Student: The target is a RICIN domain-containing protein from Streptomyces, possibly just one domain of it: MRTSMVAVLLGLSLAGAVATPATGASAPIVPTNLTKLLNVNSDKCADVEAWSLENGAAVHQWSCRHDNAKNQQWTFARSKSDPRYWNVVNFNSTKCLDIEGPSYADGAKVHQWECYGGASQDWSVENVGGGTDEFKLVNRYSGKCMDVEGASKDDGARIHQWTCRDVNNGNQRWKFYTD

The starting nanobody, numbered sequentially along its chain, is: EVQLVESGGGLVQAGDSLRLSCTASGRTSSIKFAAWFRQAPGKEREFVSVIMKITGVADYADSVRGRFSISADSAKNTVYLQMNSLKPEDTAVYYCAVVTVLKGETPDDPERYDHWGQGTQVTVSS

This is the structural model for those sequences.
């Protein structure tokens, strides 16, 4: 049985074939190389707006580029403050994926900011169930998911945080993607 | 304020391996990227490989991908380029470079790099 579930149950990831659901799959292995982050709903990539190098620059979705566009290339490093989490670092700007504020609110902007070790820059890669290559990115500070606003399929659509959902069209689900 | 010294170049035969080293001194804590570039006679300087300091993740020019490997030893302030399966086309002066202040170009653009080593010659005979 393959289920898109919130990571709340991750401690049960693999008991095997008893009366529990047959769950064998865990969250995808986090890559050790450059990766794009593909949105399952739109087939578009997380992208630092306008190739910005600045703190506070928006992360939005944009058509995935297949050239040398490093503003859509991300690297994952274990958080120094808590190795259960990852810093998600833009390869062009060297800045961390972060929540503006930081904030607990639905709709708070996802942006980039100089990596400083705060919990708003710590993300977990969460299993969506069912053995897929799909995952949610859950912010340590807020407990909320990286989410494309309005489930938009458009270039330039805002990425923000939102309460994690089990029933969705894939706008909170992501894949690692390389050419 | 950052000084870079390359070493490890030399004359080798096609198919051989070489390992280049680049040791940084000075304000090394400000380094964000370290890279290797090369320049063959009569050609423009071209990107070879880059490593991001904060994550240790690397990228490569297509012409060397799978043959060359960049790595870093932060305790020694040293970046390495392991060059395997060398070809005559790899003959060049190899330069180490770093970024300490980010500028608007991509990590494979030489204009982004604000400190450069003196270069080390690699010659691959056929």
């Amino acid at each position: 049985m393959r289920t898109s579930m919130v990571a709340v149950l991750l401690g049960l990831s693999l008991a095997g074939a008893v009366a529990t659901p047959a769950t064998g799959a865990s969250a995808p292995i986090v890559p050790t190389n450059l990766t794009k982050l593909l949105n399952v709903n739109s087939d578009k990539c997380a992208d630092v707006e306008a190739w910005s190098l600045e703190n506070g620059a928006a992360v939005h979705q944009w058509s995935c580029r297949h050239d040398n566009a490093k503003n859509q290339q991300w690297t994952f490093a274990r958080s120094k403050s808590d190795p259960r989490y990852w810093n998600v670092v833009n390869f062009n700007s060297t800045k961390c994926l972060d929540i503006e504020g930081p904030s607990y609110a639905d709709g708070a902007k996802v942006h980039q900011w100089e990596c400083y070790g705060g919990a708003s820059q710590d993300w977990s890669v969460e299993n969506v169930g069912g053995g897929t290559d799909e995952f949610k990115l859950v912010n340590r500070y807020s407990g909320k998911c990286m989410d494309v606003e309005g489930a938009s399929k458009d270039d330039g659509a805002r990425i923000h945080q939102w309460t994690c959902r089990d029933v969705n069209n894939g706008n909170q689900r992501w894949k690692f993607y390389t050419d | 304020e950052v000084q870079l010294v390359e070493s490890g170049g030399g004359l080798v035969q096609a198919g051989d391996s070489l390992r280049l080293s680049c040791t940084a001194s000075g304000r090394t804590s400000s380094i964000k990227f370290a890279a290797w570039f090369r320049q063959a006679p009569g050609k423009e300087r071209e990107f070879v490989s880059v490593i991001m300091k904060i994550t240790g993740v690397a990228d490569y020019a297509d012409s060397v991908r799978g043959r060359f490997s960049i790595s870093a030893d932060s305790a020694k302030n040293t970046v390495y380029l392991q060059m395997n399966s060398l070809k005559p086309e790899d003959t060049a002066v190899y330069y180490c470079a770093v970024v300490t202040v980010l500028k608007g170009e991509t990590p494979d653009d030489p204009e982004r790099y604000d400190h450069w080593g003196q270069g080390t010659q690699v010659t691959v005979s056929s």

Tutor: Every structure and outcome here is a computed prediction, and none comes from a binding experiment.

Student: The first step pairs Ser30Gly in the binder's CDR1 with Ala58Val in CDR2. Ser30 has no stable contact, and Ala58 only grazes target Leu34. What happens?

Tutor: Predicted affinity increases, so this becomes the incumbent. Neither position gains a contact. Elsewhere, binder Val57 reaches target Phe91, Pro107 reaches target Asn92, and Leu102 trades target Thr94 for Leu53. The loops may settle differently, but neither mutation can be credited alone.

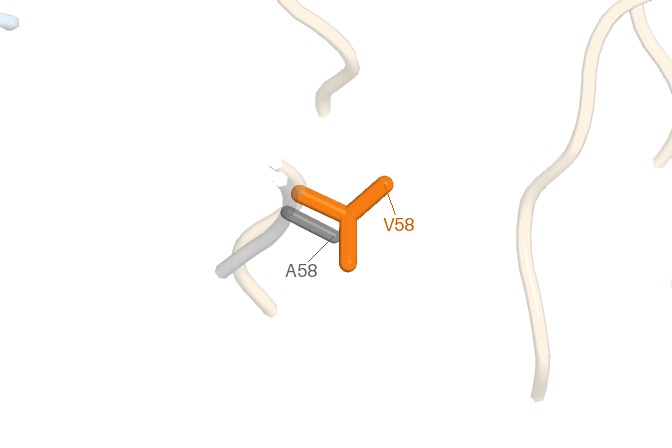
Ala58Val, with no target residue near enough to draw; close-ups show old side chains in gray, new ones in orange and target residues in blue. Throughout, dashed lines are the polar contacts of just the one model drawn; the text follows the consensus of the predictions, so the two can differ.

Student: What about Asp108Leu in CDR3, where the aspartate hydrogen-bonds to target Asn68?

Tutor: It is superior by the score and is carried forward. Leucine gives up that bond and packs against target Lys70. Lysine has a long hydrocarbon stem beneath its charge, and covering it is plausibly worth more than an exposed hydrogen bond.

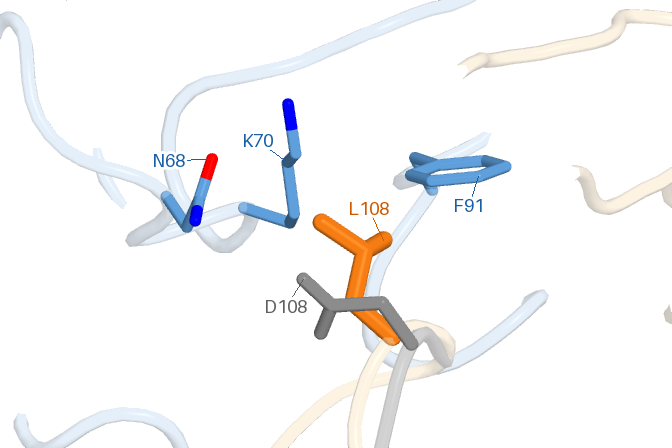
Asp108Leu with target Asn68, Lys70 and Phe91.

Student: Next come Ile54Leu, Val101Arg and Glu105Arg. Ile54 rests on target Cys115, Val101 has no lasting contact, and Glu105 brushes target Trp51 and Asn92.

Tutor: The trio is predicted to boost binding and joins the incumbent. Leu54 adds target Val89 to its Cys115 contact. Arg105 lies against Trp51 and hydrogen-bonds to Asn92 through its own backbone, although it sits near the like charge of target Arg65. Arg101 makes no steady contact. Arginine often suits aromatic rings, so either new patch of packing could contribute.

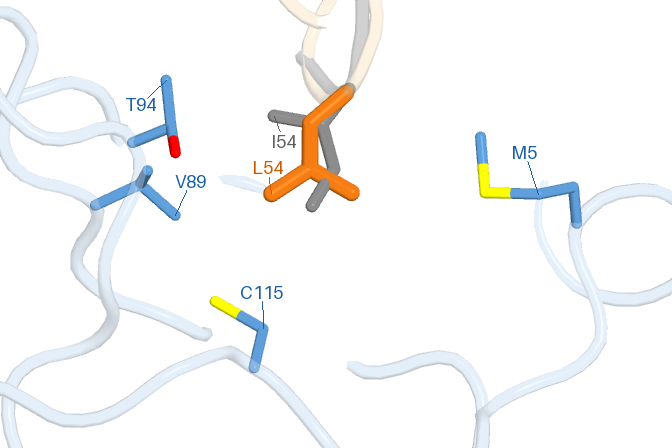
Ile54Leu with target Val89, Thr94 and Cys115.

Student: And Lys103Arg? This CDR3 lysine hardly reaches target Leu53.

Tutor: The score is essentially level, and the incumbent stays. Arginine keeps the charge and the same glancing contact, so the target probably sees little difference.

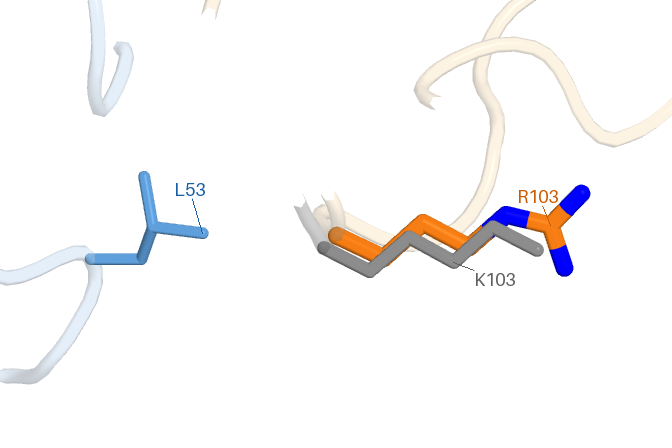
Lys103Arg beside target Leu53.

Student: Lys53Arg makes the same swap in the binder's CDR2, at a residue without a stable target contact.

Tutor: Predicted affinity is about unchanged, and the mutation is not kept. Arginine finds no partner either.

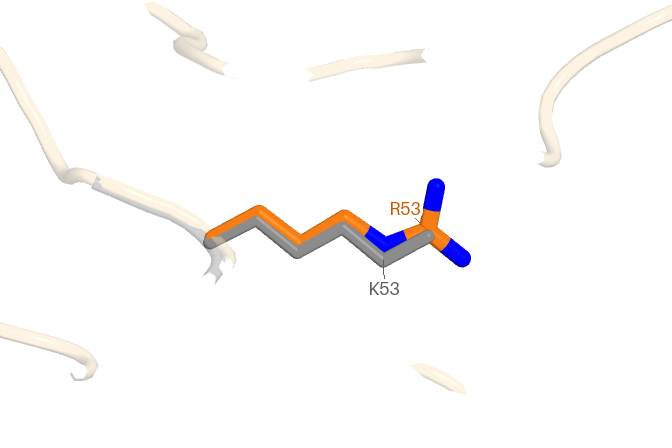
Lys53Arg, with no target residue close enough to appear.

Student: Suppose Val58Ala, Lys103Arg and Asp109Gly come together. Val58 skims target Leu34, Lys103 skims target Leu53, and Asp109 holds nothing steadily.

Tutor: That scores below the incumbent and is dropped. Those positions touch much what they did before, but others shift. Binder Val57 and Pro107 lose target Phe91, and Thr106 loses target Trp51. In exchange, binder Val50 meets Phe91, Leu102 regains target Thr94, and Thr55 hydrogen-bonds to target Thr75. Since Lys103Arg is neutral alone, suspicion falls on the others; a flexible glycine might loosen CDR3.

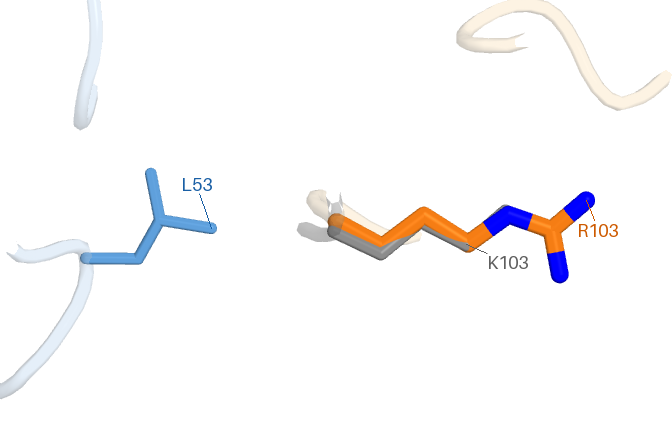
Lys103Arg next to target Leu53.

Student: Then Leu54Gln, Pro107Asp and Arg112Pro? Leu54 covers target Val89 and Cys115, Pro107 sits against target Lys70, Phe91 and Asn92, and Arg112 hydrogen-bonds to Asn92, including its backbone.

Tutor: Predicted affinity decreases sharply, so none is retained. Gln54 swaps its packing for a hydrogen bond to the backbone of target Thr94. Asp107 merely grazes target Asn68, Pro112 loses hold, and binder Thr106 leaves target Trp51. Polar groups are likely poor substitutes for nonpolar packing here, and proline cannot donate arginine's hydrogen bonds, but the blame cannot be divided.

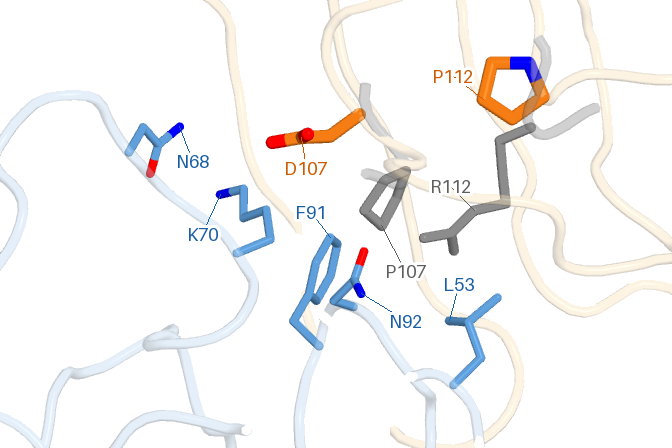
Pro107Asp and Arg112Pro with target Asn68, Lys70, Phe91 and Asn92.

Student: How does Lys103Arg fare with Thr106Ser? The lysine is just within reach of target Leu53, while the threonine packs against target Trp51 and Lys70.

Tutor: The pair scores about even, leaving the incumbent in place. Arg103 still skims Leu53. Ser106, a methyl group smaller, only brushes target Asn68, Lys70 and Asn92, and binder Pro107 loses Asn92. Threonine's packing seems dispensable.

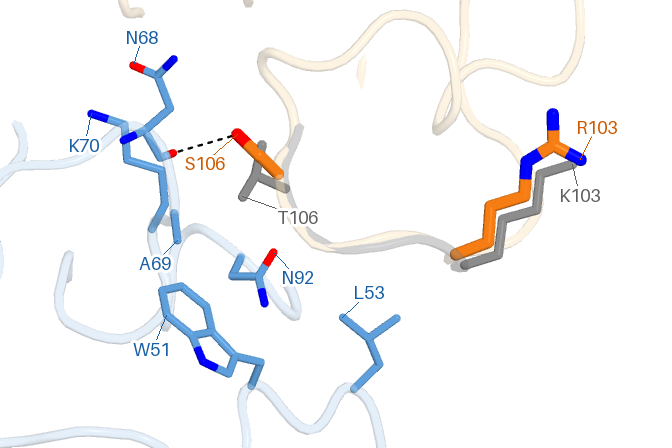
Thr106Ser and Lys103Arg with target Trp51, Leu53, Asn68, Lys70 and Asn92.

Student: Now the binder takes Lys53Arg, Gly104Arg and Leu108Tyr. Lys53 has no regular partner, Gly104 grazes target Leu53, and Leu108 leans on target Lys70.

Tutor: This is far inferior by the score and is discarded. Yet Arg104 packs on target Leu53, and Tyr108 packs on target Asn68 and Lys70, also hydrogen-bonding to the latter. Binder Arg53 stays unengaged, and Pro107 loses target Asn92. The contacts do not explain so large a fall. Perhaps the loop needs glycine's backbone freedom at 104, or tyrosine is too bulky.

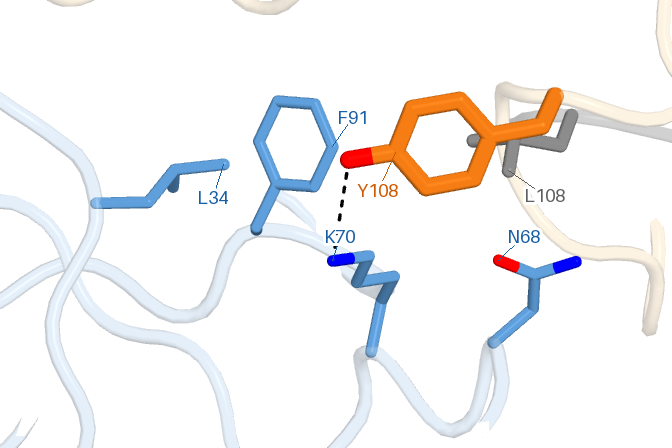
Leu108Tyr with target Asn68, Lys70 and Phe91.

Student: What if Val58Ala accompanies Thr106Ser? Val58 has its faint contact with target Leu34, and Thr106 its packing on target Trp51 and Lys70.

Tutor: Predicted binding holds roughly steady, and the incumbent remains. Ala58 still skims Leu34, and Ser106 lightly touches target Lys70 and Asn92. Binder Val50 replaces Val57 against target Phe91, while Pro107 loses Asn92. Alanine is tolerated here, which points toward Asp109Gly as the likelier cause of the earlier three-mutation decline.

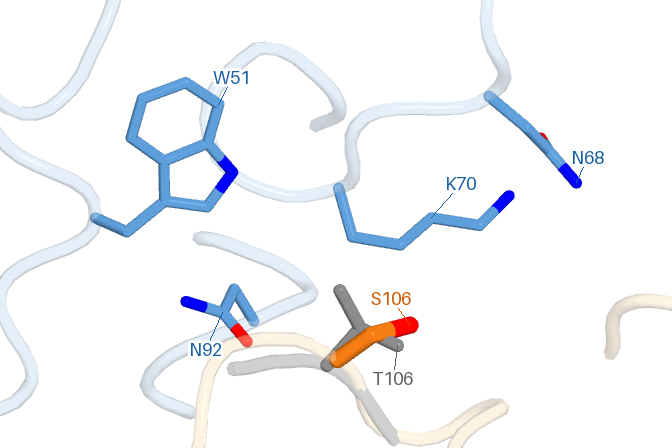
Thr106Ser with target Trp51, Asn68, Lys70 and Asn92.

Student: Consider Leu54Pro with Gly104Ala. The leucine contacts target Val89 and Cys115, and the glycine lies at the edge of target Leu53.

Tutor: They are predicted to diminish binding greatly and are set aside. Pro54 loses both contacts, while Ala104 remains marginal. Binder Thr55 leaves target Ala77 and Thr106 leaves target Trp51, though Leu108 gains target Asn68. Adding proline and removing glycine both restrict the backbone, so either loop could be distorted.

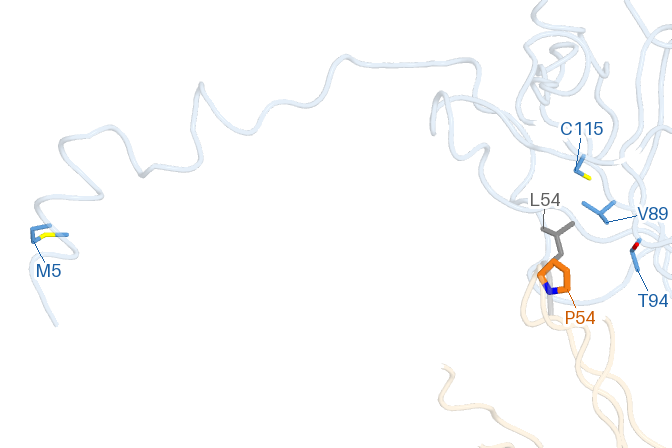
Leu54Pro with target Val89, Thr94 and Cys115.

Student: And Phe33Asn with Leu54Ser? Phe33, in CDR1, packs against target Phe91 and Thr94, and Leu54 against target Val89 and Cys115.

Tutor: The design scores far below the incumbent, which stays. Asn33 of the binder scarcely reaches Thr94, and Ser54 has no stable contact. Smaller polar side chains probably leave this largely nonpolar patch uncovered, although their separate costs are unknown.

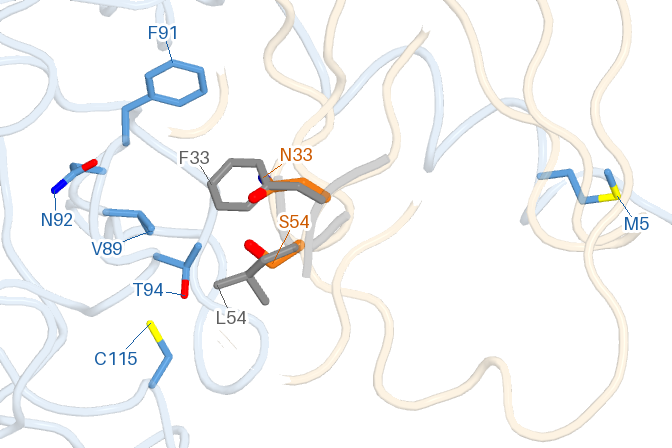
Phe33Asn and Leu54Ser with target Val89, Phe91, Thr94 and Cys115.

Student: The next step combines Phe33Trp, Thr55Met and Gly104Val. Phe33 rests on target Phe91 and Thr94, Thr55 on target Thr75, Ala77 and Val89, and Gly104 grazes target Leu53.

Tutor: Predicted affinity decreases steeply, and all three are dropped. The complex cannot be placed reliably, so there are no new contacts to interpret. Each residue grows, making crowding a possibility, but only a guess.

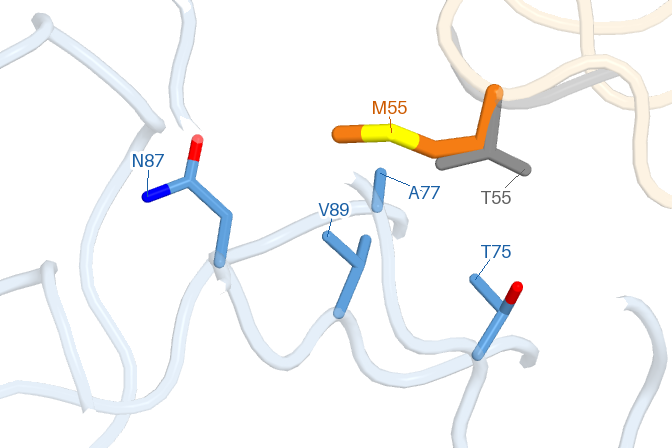
Thr55Met with target Thr75, Ala77 and Val89.

Student: What of Leu54Phe and Val58Trp, both in CDR2? Leu54 lies on target Val89 and Cys115, whereas Val58 hardly meets target Leu34.

Tutor: The pair is inferior by the score and is not adopted. Phe54 keeps both contacts, and Trp58 packs against target Asn33, hydrogen-bonding to it through its own backbone. Binder Val50 gains target Phe91 and Leu108 gains target Asn68, but Thr55 loses target Ala77. Those contacts give no clear explanation; the large rings may shift CDR2 unfavorably.

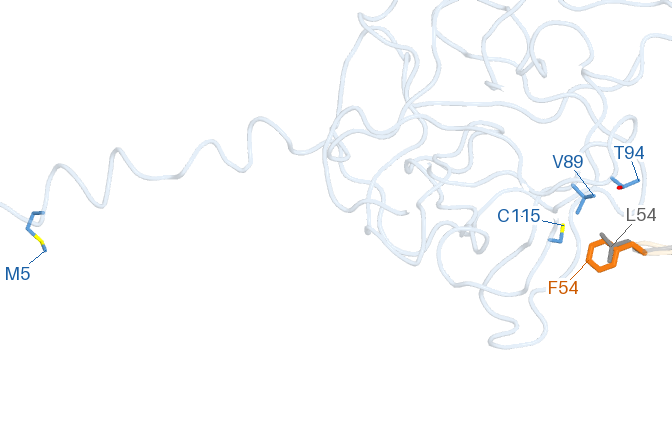
Leu54Phe with target Val89, Thr94 and Cys115.

Student: Then there are Lys32Arg, Thr106Ile and Leu108Val. Lys32, in CDR1, brushes target Thr94; Thr106 packs on target Trp51 and Lys70; Leu108 also covers Lys70.

Tutor: Together they are predicted to diminish binding, so the incumbent stands. Arg32 hydrogen-bonds to Thr94 and forms a salt bridge with target Glu114, but approaches the positive target Lys95. Ile106 keeps only Trp51, and the shorter Val108 loses contact. Uncovering Lys70 is a plausible cost, consistent with leucine's earlier gain.

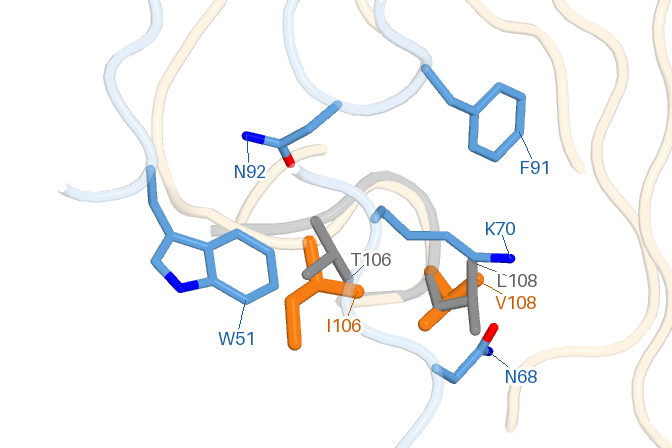
Thr106Ile and Leu108Val with target Trp51, Lys70 and Phe91.

Student: How about Thr55Val alone? The threonine sits against target Thr75, Ala77 and Val89.

Tutor: There is no appreciable change in score, and it is not carried forward. Val55 retains only Ala77, and binder Leu54 loses Val89. Valine has nearly threonine's shape, so the hydroxyl appears optional.

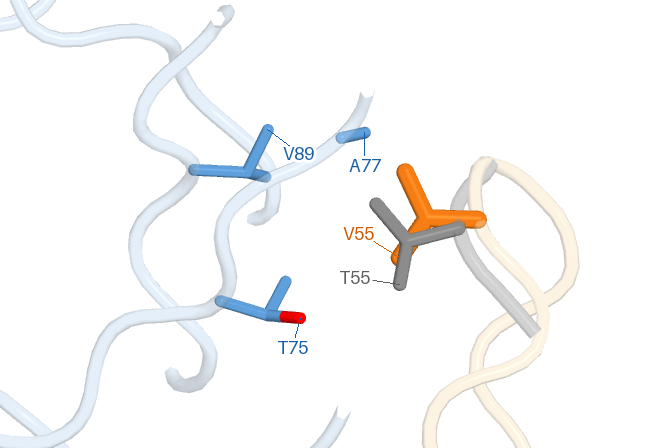
Thr55Val with target Thr75, Ala77 and Val89.

Student: Take Phe33Met, Asp59Glu and Arg112Ser. Phe33 contacts target Phe91 and Thr94. Asp59, in CDR2, touches target Leu34 and forms a salt bridge with target Lys70. Arg112 hydrogen-bonds to target Asn92.

Tutor: This scores far below the incumbent and is rejected. No trustworthy binding arrangement emerges. Losing an aromatic ring, lengthening the acid and shortening a hydrogen-bond donor could each matter, but cannot be separated.

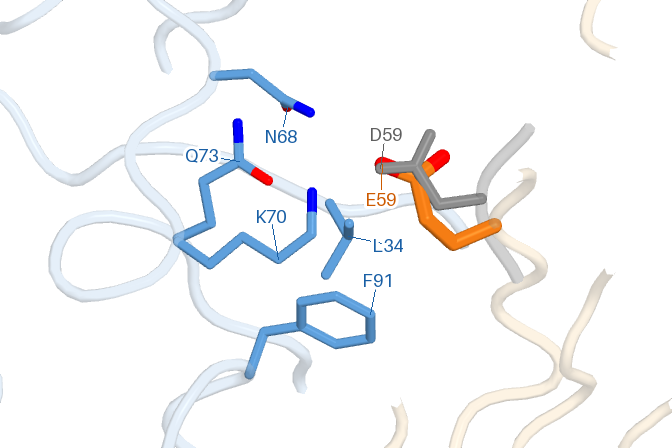
Asp59Glu with target Leu34, Lys70 and Phe91.

Student: And Thr106Ser with Pro110Glu? Thr106 packs on target Trp51 and Lys70, while Pro110, also in CDR3, has no steady contact.

Tutor: Predicted affinity increases, making this the incumbent. Ser106 packs on target Asn68, hydrogen-bonds to that residue's backbone, and uses its own backbone to bond to target Asn92. Binder Arg105 gains target Ala69 and a backbone-to-backbone bond with Lys70, and Leu108 reaches target Phe91. Lost are binder Asp59's salt bridge, Leu54's contact with target Val89 and Pro107's with Asn92. Glu110 has no stable partner. Since the earlier pairs containing Ser106 are neutral, replacing proline may let CDR3 reseat, though Pro110Glu is never tried alone.

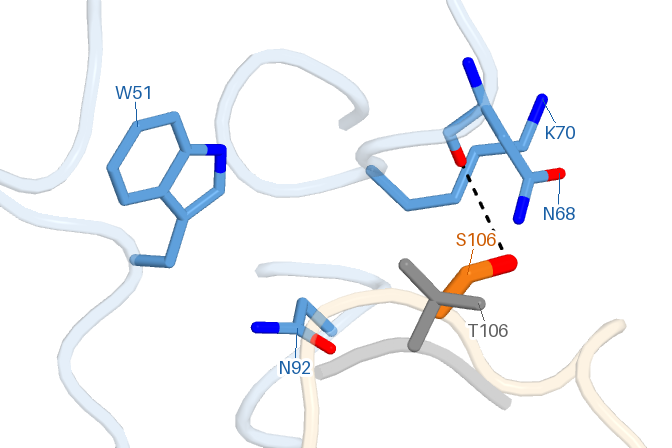
Thr106Ser with target Trp51, Asn68, Lys70 and Asn92.

Student: Which design is best overall?

Tutor: That last incumbent, which scores far above the start and has a confidently predicted interface. It carries Ser30Gly, Ile54Leu, Ala58Val, Val101Arg, Glu105Arg, Thr106Ser, Asp108Leu and Pro110Glu: EVQLVESGGGLVQAGDSLRLSCTASGRTSGIKFAAWFRQAPGKEREFVSVIMKLTGVVDYADSVRGRFSISADSAKNTVYLQMNSLKPEDTAVYYCAVVTRLKGRSPLDEERYDHWGQGTQVTVSS

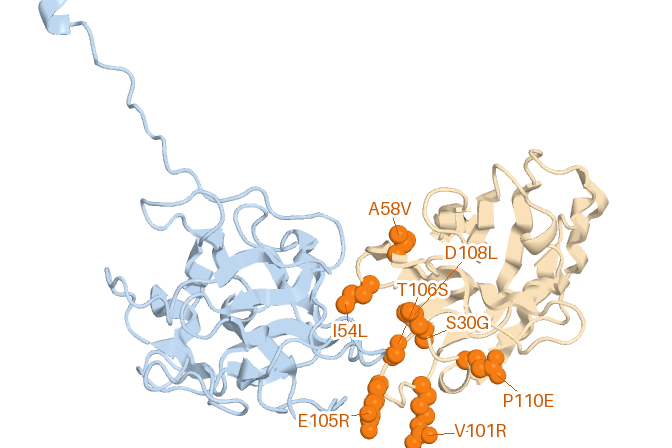
The whole final complex, with the target pale blue, the binder pale orange, and side chains that differ from the start as orange spheres.

Student: So what does this target want from a binder?

Tutor: The predictions favor nonpolar cover around target Phe91, supplied by binder Phe33, Met52, Val57, Pro107 and Leu108. They favor a medium aliphatic side chain at binder position 54, beside target Cys115, and a compact threonine or valine at 55. Binder Leu102 adds packing on target Leu53, Ser93 and Thr94.

Along CDR3, they favor Arg105 against target Trp51, leucine's reach to target Lys70, and hydrogen bonds to target Asn68 and Asn92 from binder Ser106, Asp109 and Arg112. Lysine and arginine serve equally at binder positions 53 and 103.

They disfavor designs with polar residues or proline at binder position 54, or that replace Phe33, Gly104, Pro107 or Arg112, though all those warnings come from combined mutations. Extra bulk also calls for caution, since added contacts can accompany weaker predicted binding.